The target was a phage major tail protein of the TP901-1 family, from Selenomonadaceae, or possibly one domain of it.

Target sequence: MANQLHIYYGNISKEGTDGTEASAGTGLSPISVTLDAAKEESKVIMCAVRCDEGYHIEGETTLKLVGANAAKWKLAPDGDFGSPADADMNGAWGDSITLEHVGSLNAAFWVKAMSSKDEKPSNDTSVSLQAEGLVAADEGA

Starting binder, a 91-residue miniprotein: QPLYQYNYGYNGGDDDKYNRVPLDQEFEYDDEDIEELVEEFREKAKEAREEFAEKGEKGSIEELQEELEELNEELEEEAEEIEEKKKKKKQ

Folding the sequences together gives this model.
Amino acid sequence: MANQLHIYYGNISKEGTDGTEASAGTGLSPISVTLDAAKEESKVIMCAVRCDEGYHIEGETTLKLVGANAAKWKLAPDGDFGSPADADMNGAWGDSITLEHVGSLNAAFWVKAMSSKDEKPSNDTSVSLQAEGLVAADEGA
Amino acid sequence: QPLYQYNYGYNGGDDDKYNRVPLDQEFEYDDEDIEELVEEFREKAKEAREEFAEKGEKGSIEELQEELEELNEELEEEAEEIEEKKKKKKQ
């Protein structure tokens, strides 16, 4: 049975079916955030989690950051934020979040990338975003 | 209808049941030599991931992670050499 739960980034519409599917398994399409190395910059982006059409998650979906340098990132559930700035200011930022009612439409959440001053050249591959949930087929599927 | 928890990670040990998506911070650097070096190593990392993907179930995520770590160490060493040479020229 193929994995039915996927993470999306880029131009996300809440409750939509858009966005770029982030790679699982291969890592060929990471969630990537561009920051200015000379600044103590952080950026907030909207992502989504959803199942393939015909499937949903029973109970909660858990999203969590894993890896040695996971502290450079934070997650927040969507609080009906209208912009990344709104989410940055008002989000419930943490290392792990739970979402309810994840089906086949985008369930939005927010990702913050944080950098230190004077970031040195590095290709750190130690951090991942993990999605967990009990996948069920929709009734009659 | 049966309930399933499906979360395929990278091919590897029994713990790879979860959907894990790499998170990448890409930095813009003022130094053109550093920017070019970082891009070179990003391409090498991409090639390593593509080779891992081609192996499918036979691929070892531990071997991929070791290769990526070695690439990162090489990048850091070369970047330090570039910065050291530029400090000597400023003296």
């Amino acid at each position: 049975m193929a994995n039915q739960l996927h993470i999306y980034y880029g131009n996300i519409s809440k409750e939509g079916t858009d966005g770029t599917e982030a790679s699982a398994g291969t890592g060929l399409s990471p969630i990537s955030v561009t920051l200015d190395a000379a600044k103590e910059e952080s950026k907030v982006i909207m992502c989504a989690v959803r199942c393939d059409e015909g499937y949903h998650i029973e109970g909660e979906t858990t999203l969590k950051l894993v890896g040695a340098n996971a502290a450079k990132w934070k997650l927040a559930p969507d609080g009906d934020f209208g912009s990344p700035a709104d989410a940055d200011m008002n989000g419930a930022w943490g290392d792990s979040i739970t979402l309810e009612h994840v089906g086949s439409l985008n369930a939005a959440f927010w990702v913050k990338a944080m950098s230190s001053k004077d970031e040195k050249p590095s290709n750190d591959t130690s951090v991942s975003l993990q999605a967990e949930g009990l996948v069920a087929a929709d009734e009659g599927a | 209808q049966p309930l399933y928890q499906y979360n395929y990670g990278y091919n590897g040990g029994d713990d790879d049941k979860y959907n894990r998506v790499p998170l990448d911070q890409e930095f813009e650097y003022d130094d053109e030599d550093i920017e070019e070096l970082v891009e070179e190593f990003r391409e090498k990392a991409k090639e390593a991931r593509e080779e891992f993907a081609e192996k499918g179930e036979k691929g070892s995520i531990e071997e991929l992670q070791e290769e990526l770590e070695e690439l990162n160490e090489e990048l850091e060493e070369e970047a330090e050499e570039i910065e050291e040479k530029k400090k000597k020229k400023k003296q």

The site lay between two target strands, Ile31 to Asp36 and Val127 to Leu134. The binder's second strand, Val21 to Glu28, formed backbone hydrogen bonds with both and laid side chains against target Ile7, Ile31, Leu35 and Trp73. Binder helices rested beside the target's Pro121 to Thr125 stretch.

All structures and binding outcomes described here were computed, and none was measured. Each design was made from, and compared with, the working design, the highest ranked up to that point.

## Design 1

With V21E, E50S and E76S, the design ranked far lower than the start, and no reliable complex was predicted. Binder Val21 had sat against target Ile7, Ala22 and Ile31, whereas the two replaced glutamates only grazed the target. Putting a charge into that hydrophobic patch was the likeliest cause, though it was not tested alone.

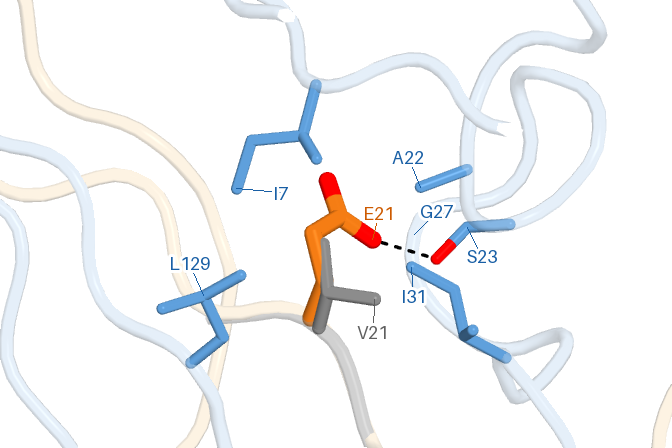
V21E near target Ile7, Ala22 and Ile31, with the old side chain gray, the new one orange and target residues blue. The close-ups each come from a single predicted structure, whose polar contacts are dashed; only those that persist from model to model count as bonds in the text.

## Design 2

L23M, F52V and L75I left the ranking about level and were not kept. Binder Met23 reproduced leucine's contacts with target Ile31, Trp73, Val127, Ser128 and Leu129, suggesting that a flexible hydrophobic side chain of similar size could fill the same space. On the helices, Val52 reached target Leu28, while Ile75 gave up leucine's contacts with target Ser122 and Asn123.

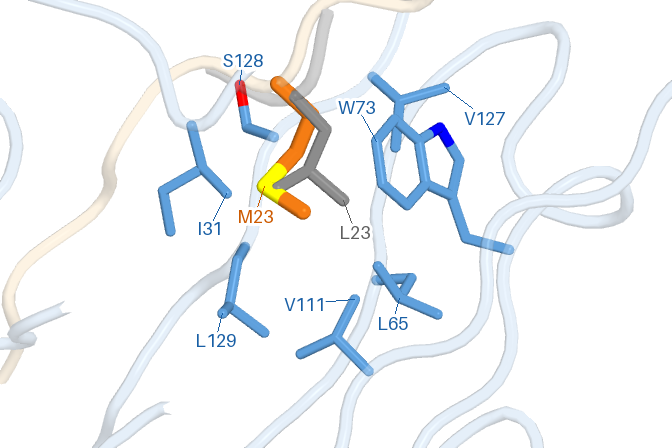
L23M among target Ile31, Trp73, Val127 and Leu129.

## Design 3

The combination of Y4Q, Q25N and L68I ranked lower. Binder Gln25 had touched target Leu35, Lys72, Trp73 and Ala113 and hydrogen-bonded to the backbone of Lys72 and Met114. Asparagine, one carbon shorter, retained only the Trp73 contact, so it probably underfilled this pocket. Binder Ile68 also loosened against target Thr125, and position 4 lost an already faint contact.

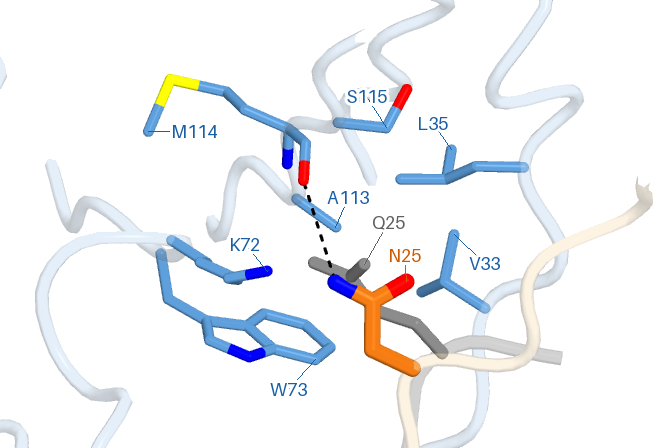
Q25N beside target Leu35, Lys72, Trp73 and Met114.

## Design 4

E26H, F27L and R42A ranked higher and together gave the new working design. Binder His26 kept the backbone pairing with target Val33 and Leu35, but traded glutamate's hydrogen bond to target Ser32 for one to Asn123. Leu27 touched fewer target residues than phenylalanine had, yet gained a backbone bond to target Ser122, and binder Gln25 gained one to target Asp124. Ala42 only brushed the target.

A strand can pair along both edges, and this one now also engaged the target's Ser122 to Asp124 segment. That may explain the gain, although no single mutation could be credited.

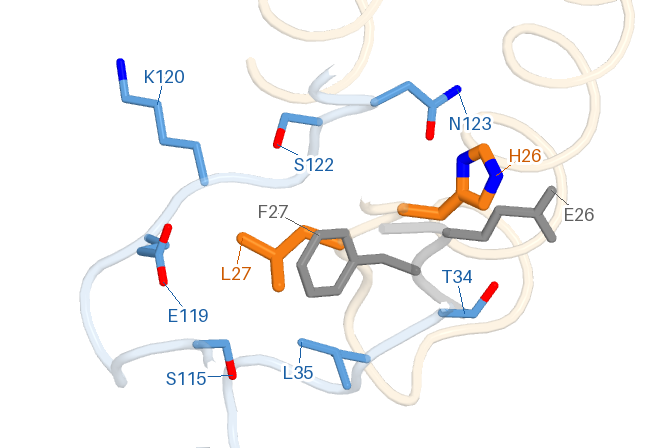
F27L and E26H near target Thr34, Leu35, Ser122 and Asn123.

## Design 5

Y4D, Y6L and L68I dropped the design far lower, leaving its placement on the target uncertain. In the working design, binder Tyr4 touched target Met1, while Tyr6 lay against target Asn3, Leu5 and Val135 and hydrogen-bonded to Asn3 and the Leu5 backbone. Losing both rings may have loosened this patch. L68I, beside target Thr125, had also been part of design 3 and could have contributed.

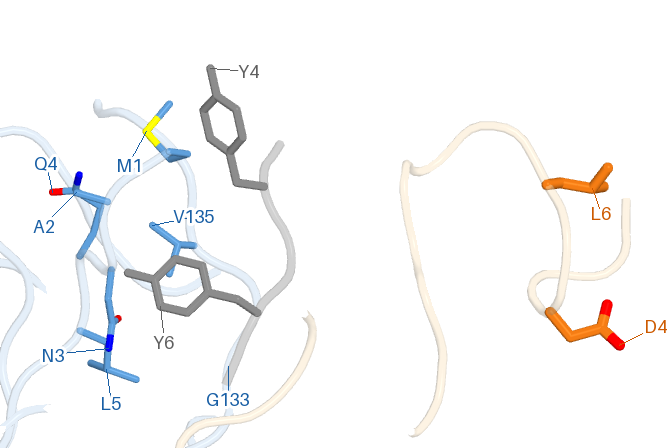
Y6L and Y4D, laid onto the earlier design's pose, near target Met1, Asn3, Leu5 and Val135.

## Design 6

Q25P with L27F ranked far lower and yielded no dependable binding model. Proline lacks a backbone NH and fits poorly within a paired strand, so it could have disrupted binder Gln25's pairing with target Asp124. It also could not replace glutamine's hydrogen bonds to target Lys72 and Met114. Phe27 had been accommodated in the starting design, making proline the stronger suspect.

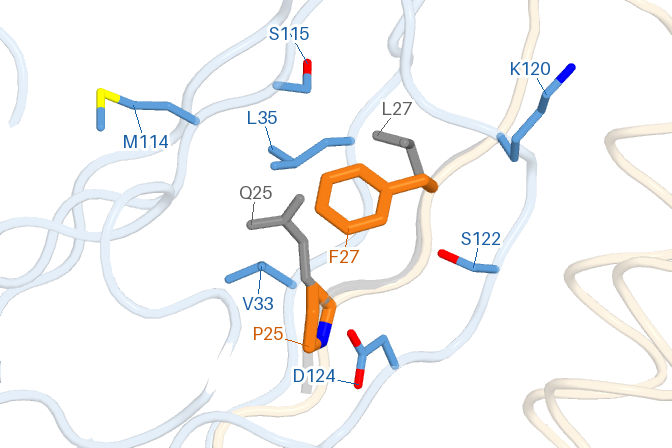
Q25P and L27F near target Leu35, Met114, Ser122 and Asp124.

## Design 7

After K17N and L75Y the ranking was far lower, again without a trustworthy complex. Binder Lys17 had only skimmed target Gly25, but Leu75 had nestled against target Pro121, Ser122 and Asn123. A bulky tyrosine may have crowded the segment with which the binder's strand paired.

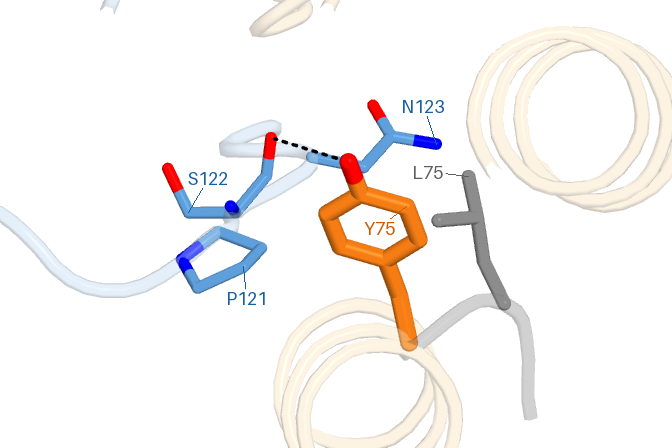
L75Y beside target Pro121, Ser122 and Asn123.

## Design 8

G9Q and Q25I lifted the design higher, and both were carried forward. Binder Ile25 gave up glutamine's side-chain hydrogen bonds but touched target Leu35, Lys72, Trp73 and Ala113 and kept the backbone bond to Asp124. Isoleucine favors strands and plausibly suited this largely nonpolar pocket. Binder Gln9 also made a backbone bond to target Val135, so either mutation could have helped.

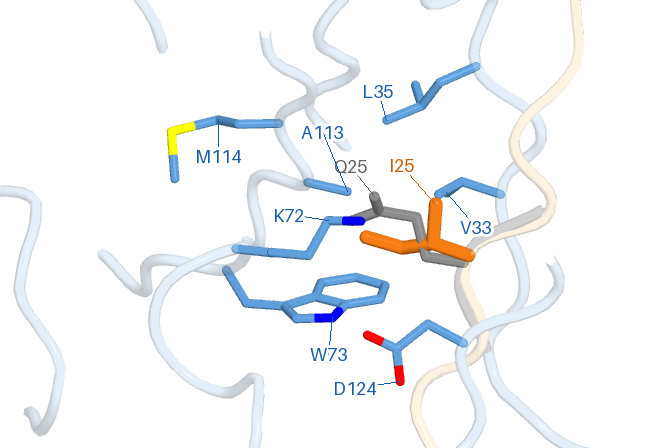
Q25I among target Leu35, Lys72, Trp73 and Ala113.

## Design 9

The design bearing N7L and G13E ranked far lower. Binder position 7 made only glancing contacts with either side chain. The backbone of binder Gly13, however, had hydrogen-bonded to target Gln130 and Glu132, and Glu13 held no lasting contact. The loop may have needed glycine's flexibility, or the new negative charge may have been repelled by Glu132.

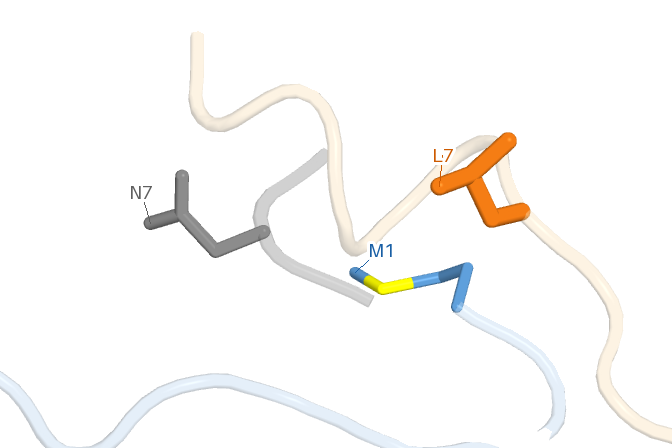
N7L near target Met1, with the old binder laid onto the new pose.

## Design 10

G13D and H26I also came out far lower. Like glutamate before it, binder Asp13 lost the bonds to target Gln130 and Glu132. Ile26 preserved the strand pairing and the contact with target Thr34, but its nonpolar side chain could not replace histidine's hydrogen bond to target Asn123. Both acidic replacements pointed to Gly13 as sensitive, though neither was made alone.

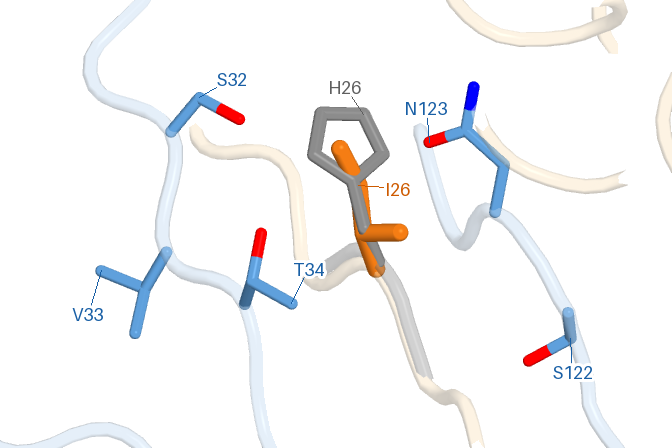
H26I near target Val33, Thr34 and Asn123.

## Design 11

Q9G with E28K ranked far lower, and the binder shifted on the target. Restoring binder Gly9 removed the backbone bond to target Val135. Lys28 retained its pairing with target Leu35 and Ala37, but its side chain moved from Thr34 to Asp36. Bringing opposite charges together might look attractive, yet no salt bridge appeared, and helix contacts with target Thr26 and Ser122 were lost.

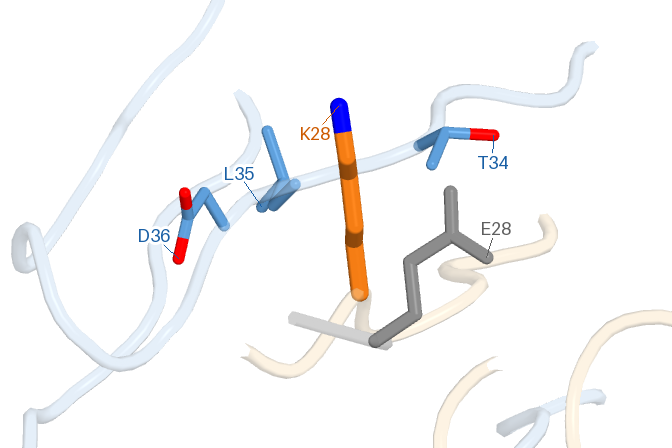
E28K beside target Thr34, Leu35 and Asp36.

## Design 12

A higher ranking followed Y29A and A45I, making this the working design. Binder Ala45 had made no consistent contact, whereas isoleucine reached from the second helix to target Asn123 and Thr125. Ala29 surrendered tyrosine's contact with target Pro121 and just brushed Asp36. The added helix contact seemed the simpler explanation, but removing the ring might also have helped.

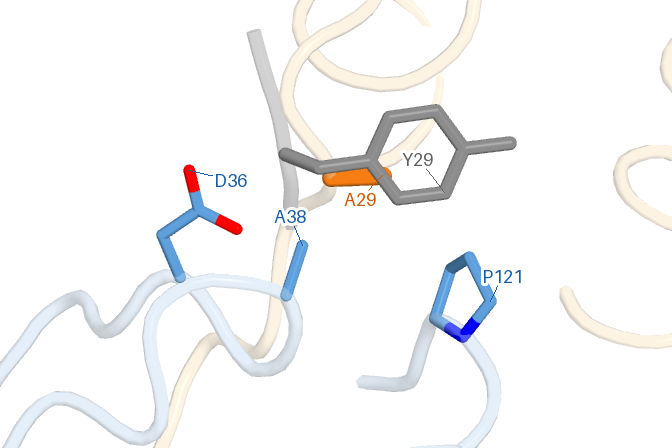
Y29A near target Asp36, Ala38 and Pro121.

## Design 13

R49T and E50Y sent the ranking far lower and displaced the binder. Its Arg49 had lain against target Gly27, while the shorter Thr49 touched Leu28, as did position 50 before and after mutation. Farther away, binder Arg20 lost target Val66 and binder Leu75 lost target Asn123. Reshaping this helix face may have disturbed the seating of the whole interface.

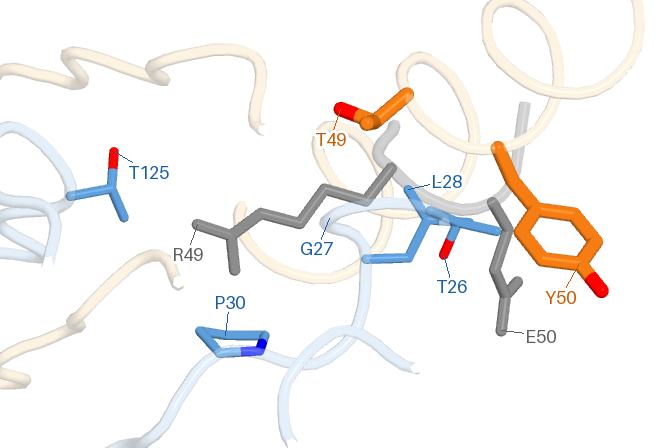
R49T and E50Y near target Thr26, Gly27 and Leu28.

## Design 14

Y10F, I25F and A79P ranked far lower, with no credible placement of the binder. Phenylalanine may have been too large for the pocket that binder Ile25 occupied beside target Leu35 and Trp73. Proline could equally have distorted the helix where binder Ala79 met target Pro121. Y10F, which removed a hydroxyl from a ring touching target Leu134, looked the mildest change.

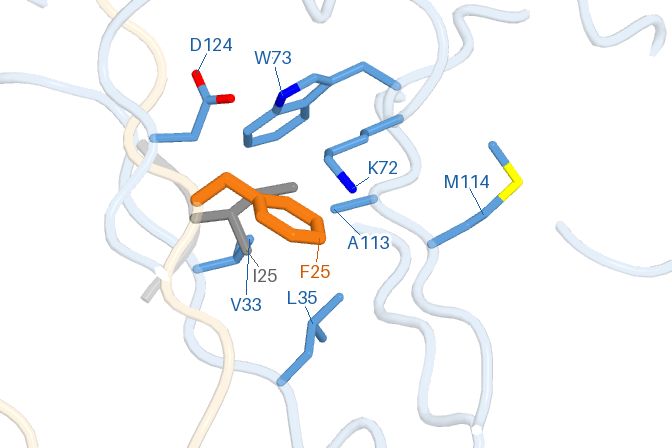
I25F among target Leu35, Lys72, Trp73 and Ala113.

## Design 15

For N19Q, L27M and R49Q, the result was a far lower ranking. Binder Gln19 gained hydrogen bonds to target Asn3 and Ala131, and Met27 added contacts with target Ser115 and Pro121. However, Gln49 lost target Gly27, and binder His26, Asn72 and Leu75 all stopped resting against target Asn123. Those losses may have outweighed the local gains.

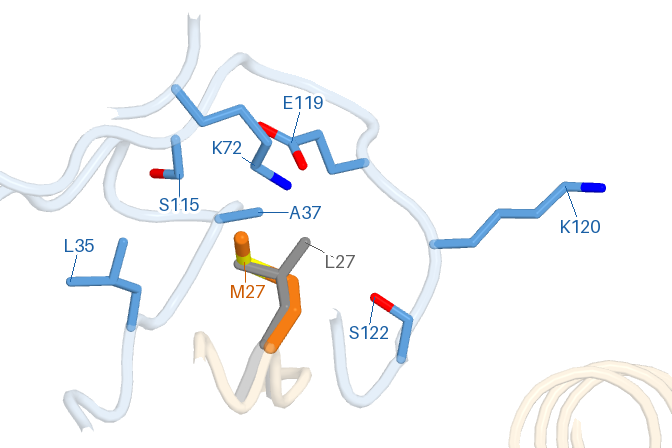
L27M near target Leu35, Ala37, Ser115 and Glu119.

## Design 16

With L3E and I45F, the design ranked far lower. Binder Phe45 touched target Asn123 and Thr125 just as isoleucine had, and Glu3 merely grazed target Val135 and Ala137. A backbone hydrogen bond between binder Val38 and target Asn123 disappeared, perhaps because of the larger ring, but the contacts did not explain so large a drop.

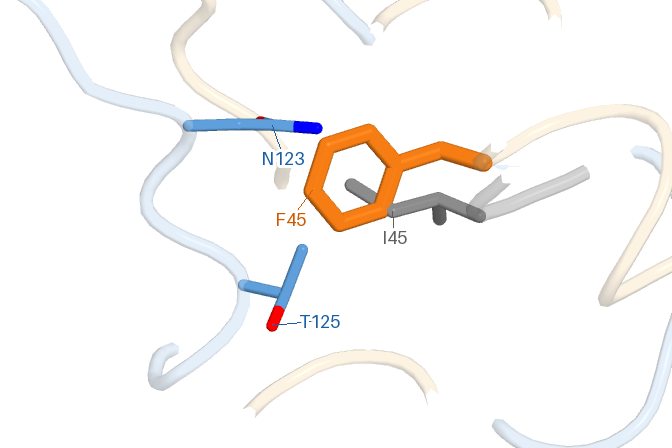
I45F beside target Asn123 and Thr125.

## The final design

Design 12 was the best overall, ranking far higher than the start with a confidently predicted interface. It carried G9Q, Q25I, E26H, F27L, Y29A, R42A and A45I.

Final sequence: QPLYQYNYQYNGGDDDKYNRVPLDIHLEADDEDIEELVEEFAEKIKEAREEFAEKGEKGSIEELQEELEELNEELEEEAEEIEEKKKKKKQ

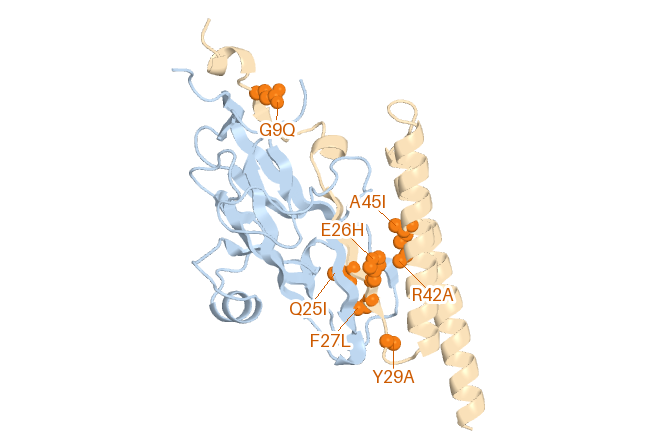
The final complex, with the target pale blue, the binder pale orange and side chains that differ from the start as orange spheres.

## What this target wants

The predictions favored a binder strand, positions 21 to 28, paired with the target along both edges, with medium-sized hydrophobic side chains at alternating positions. These were Val21 against target Ile7, leucine or methionine at 23 against Ile31 and Trp73, Ile25 between Leu35 and Trp73, and Leu27 against Leu35 and Ala37. On the strand's other face, they favored His26, a polar partner for target Asn123.

Around the strand, the favored binder placed Ile45, Asn72 and Leu75 against the target's Ser122 to Thr125 segment. It kept Arg49 by target Gly27, Gly13 in its loop, Gln9 in its first strand, and tyrosines at 4 and 6.

The predictions argued against acidic residues at binder positions 13 and 21, asparagine, proline or phenylalanine at 25, lysine at 28, aromatic rings at 45 and 75, and shorter side chains at 49. Since every design combined mutations, these preferences remained inferences about predicted binding.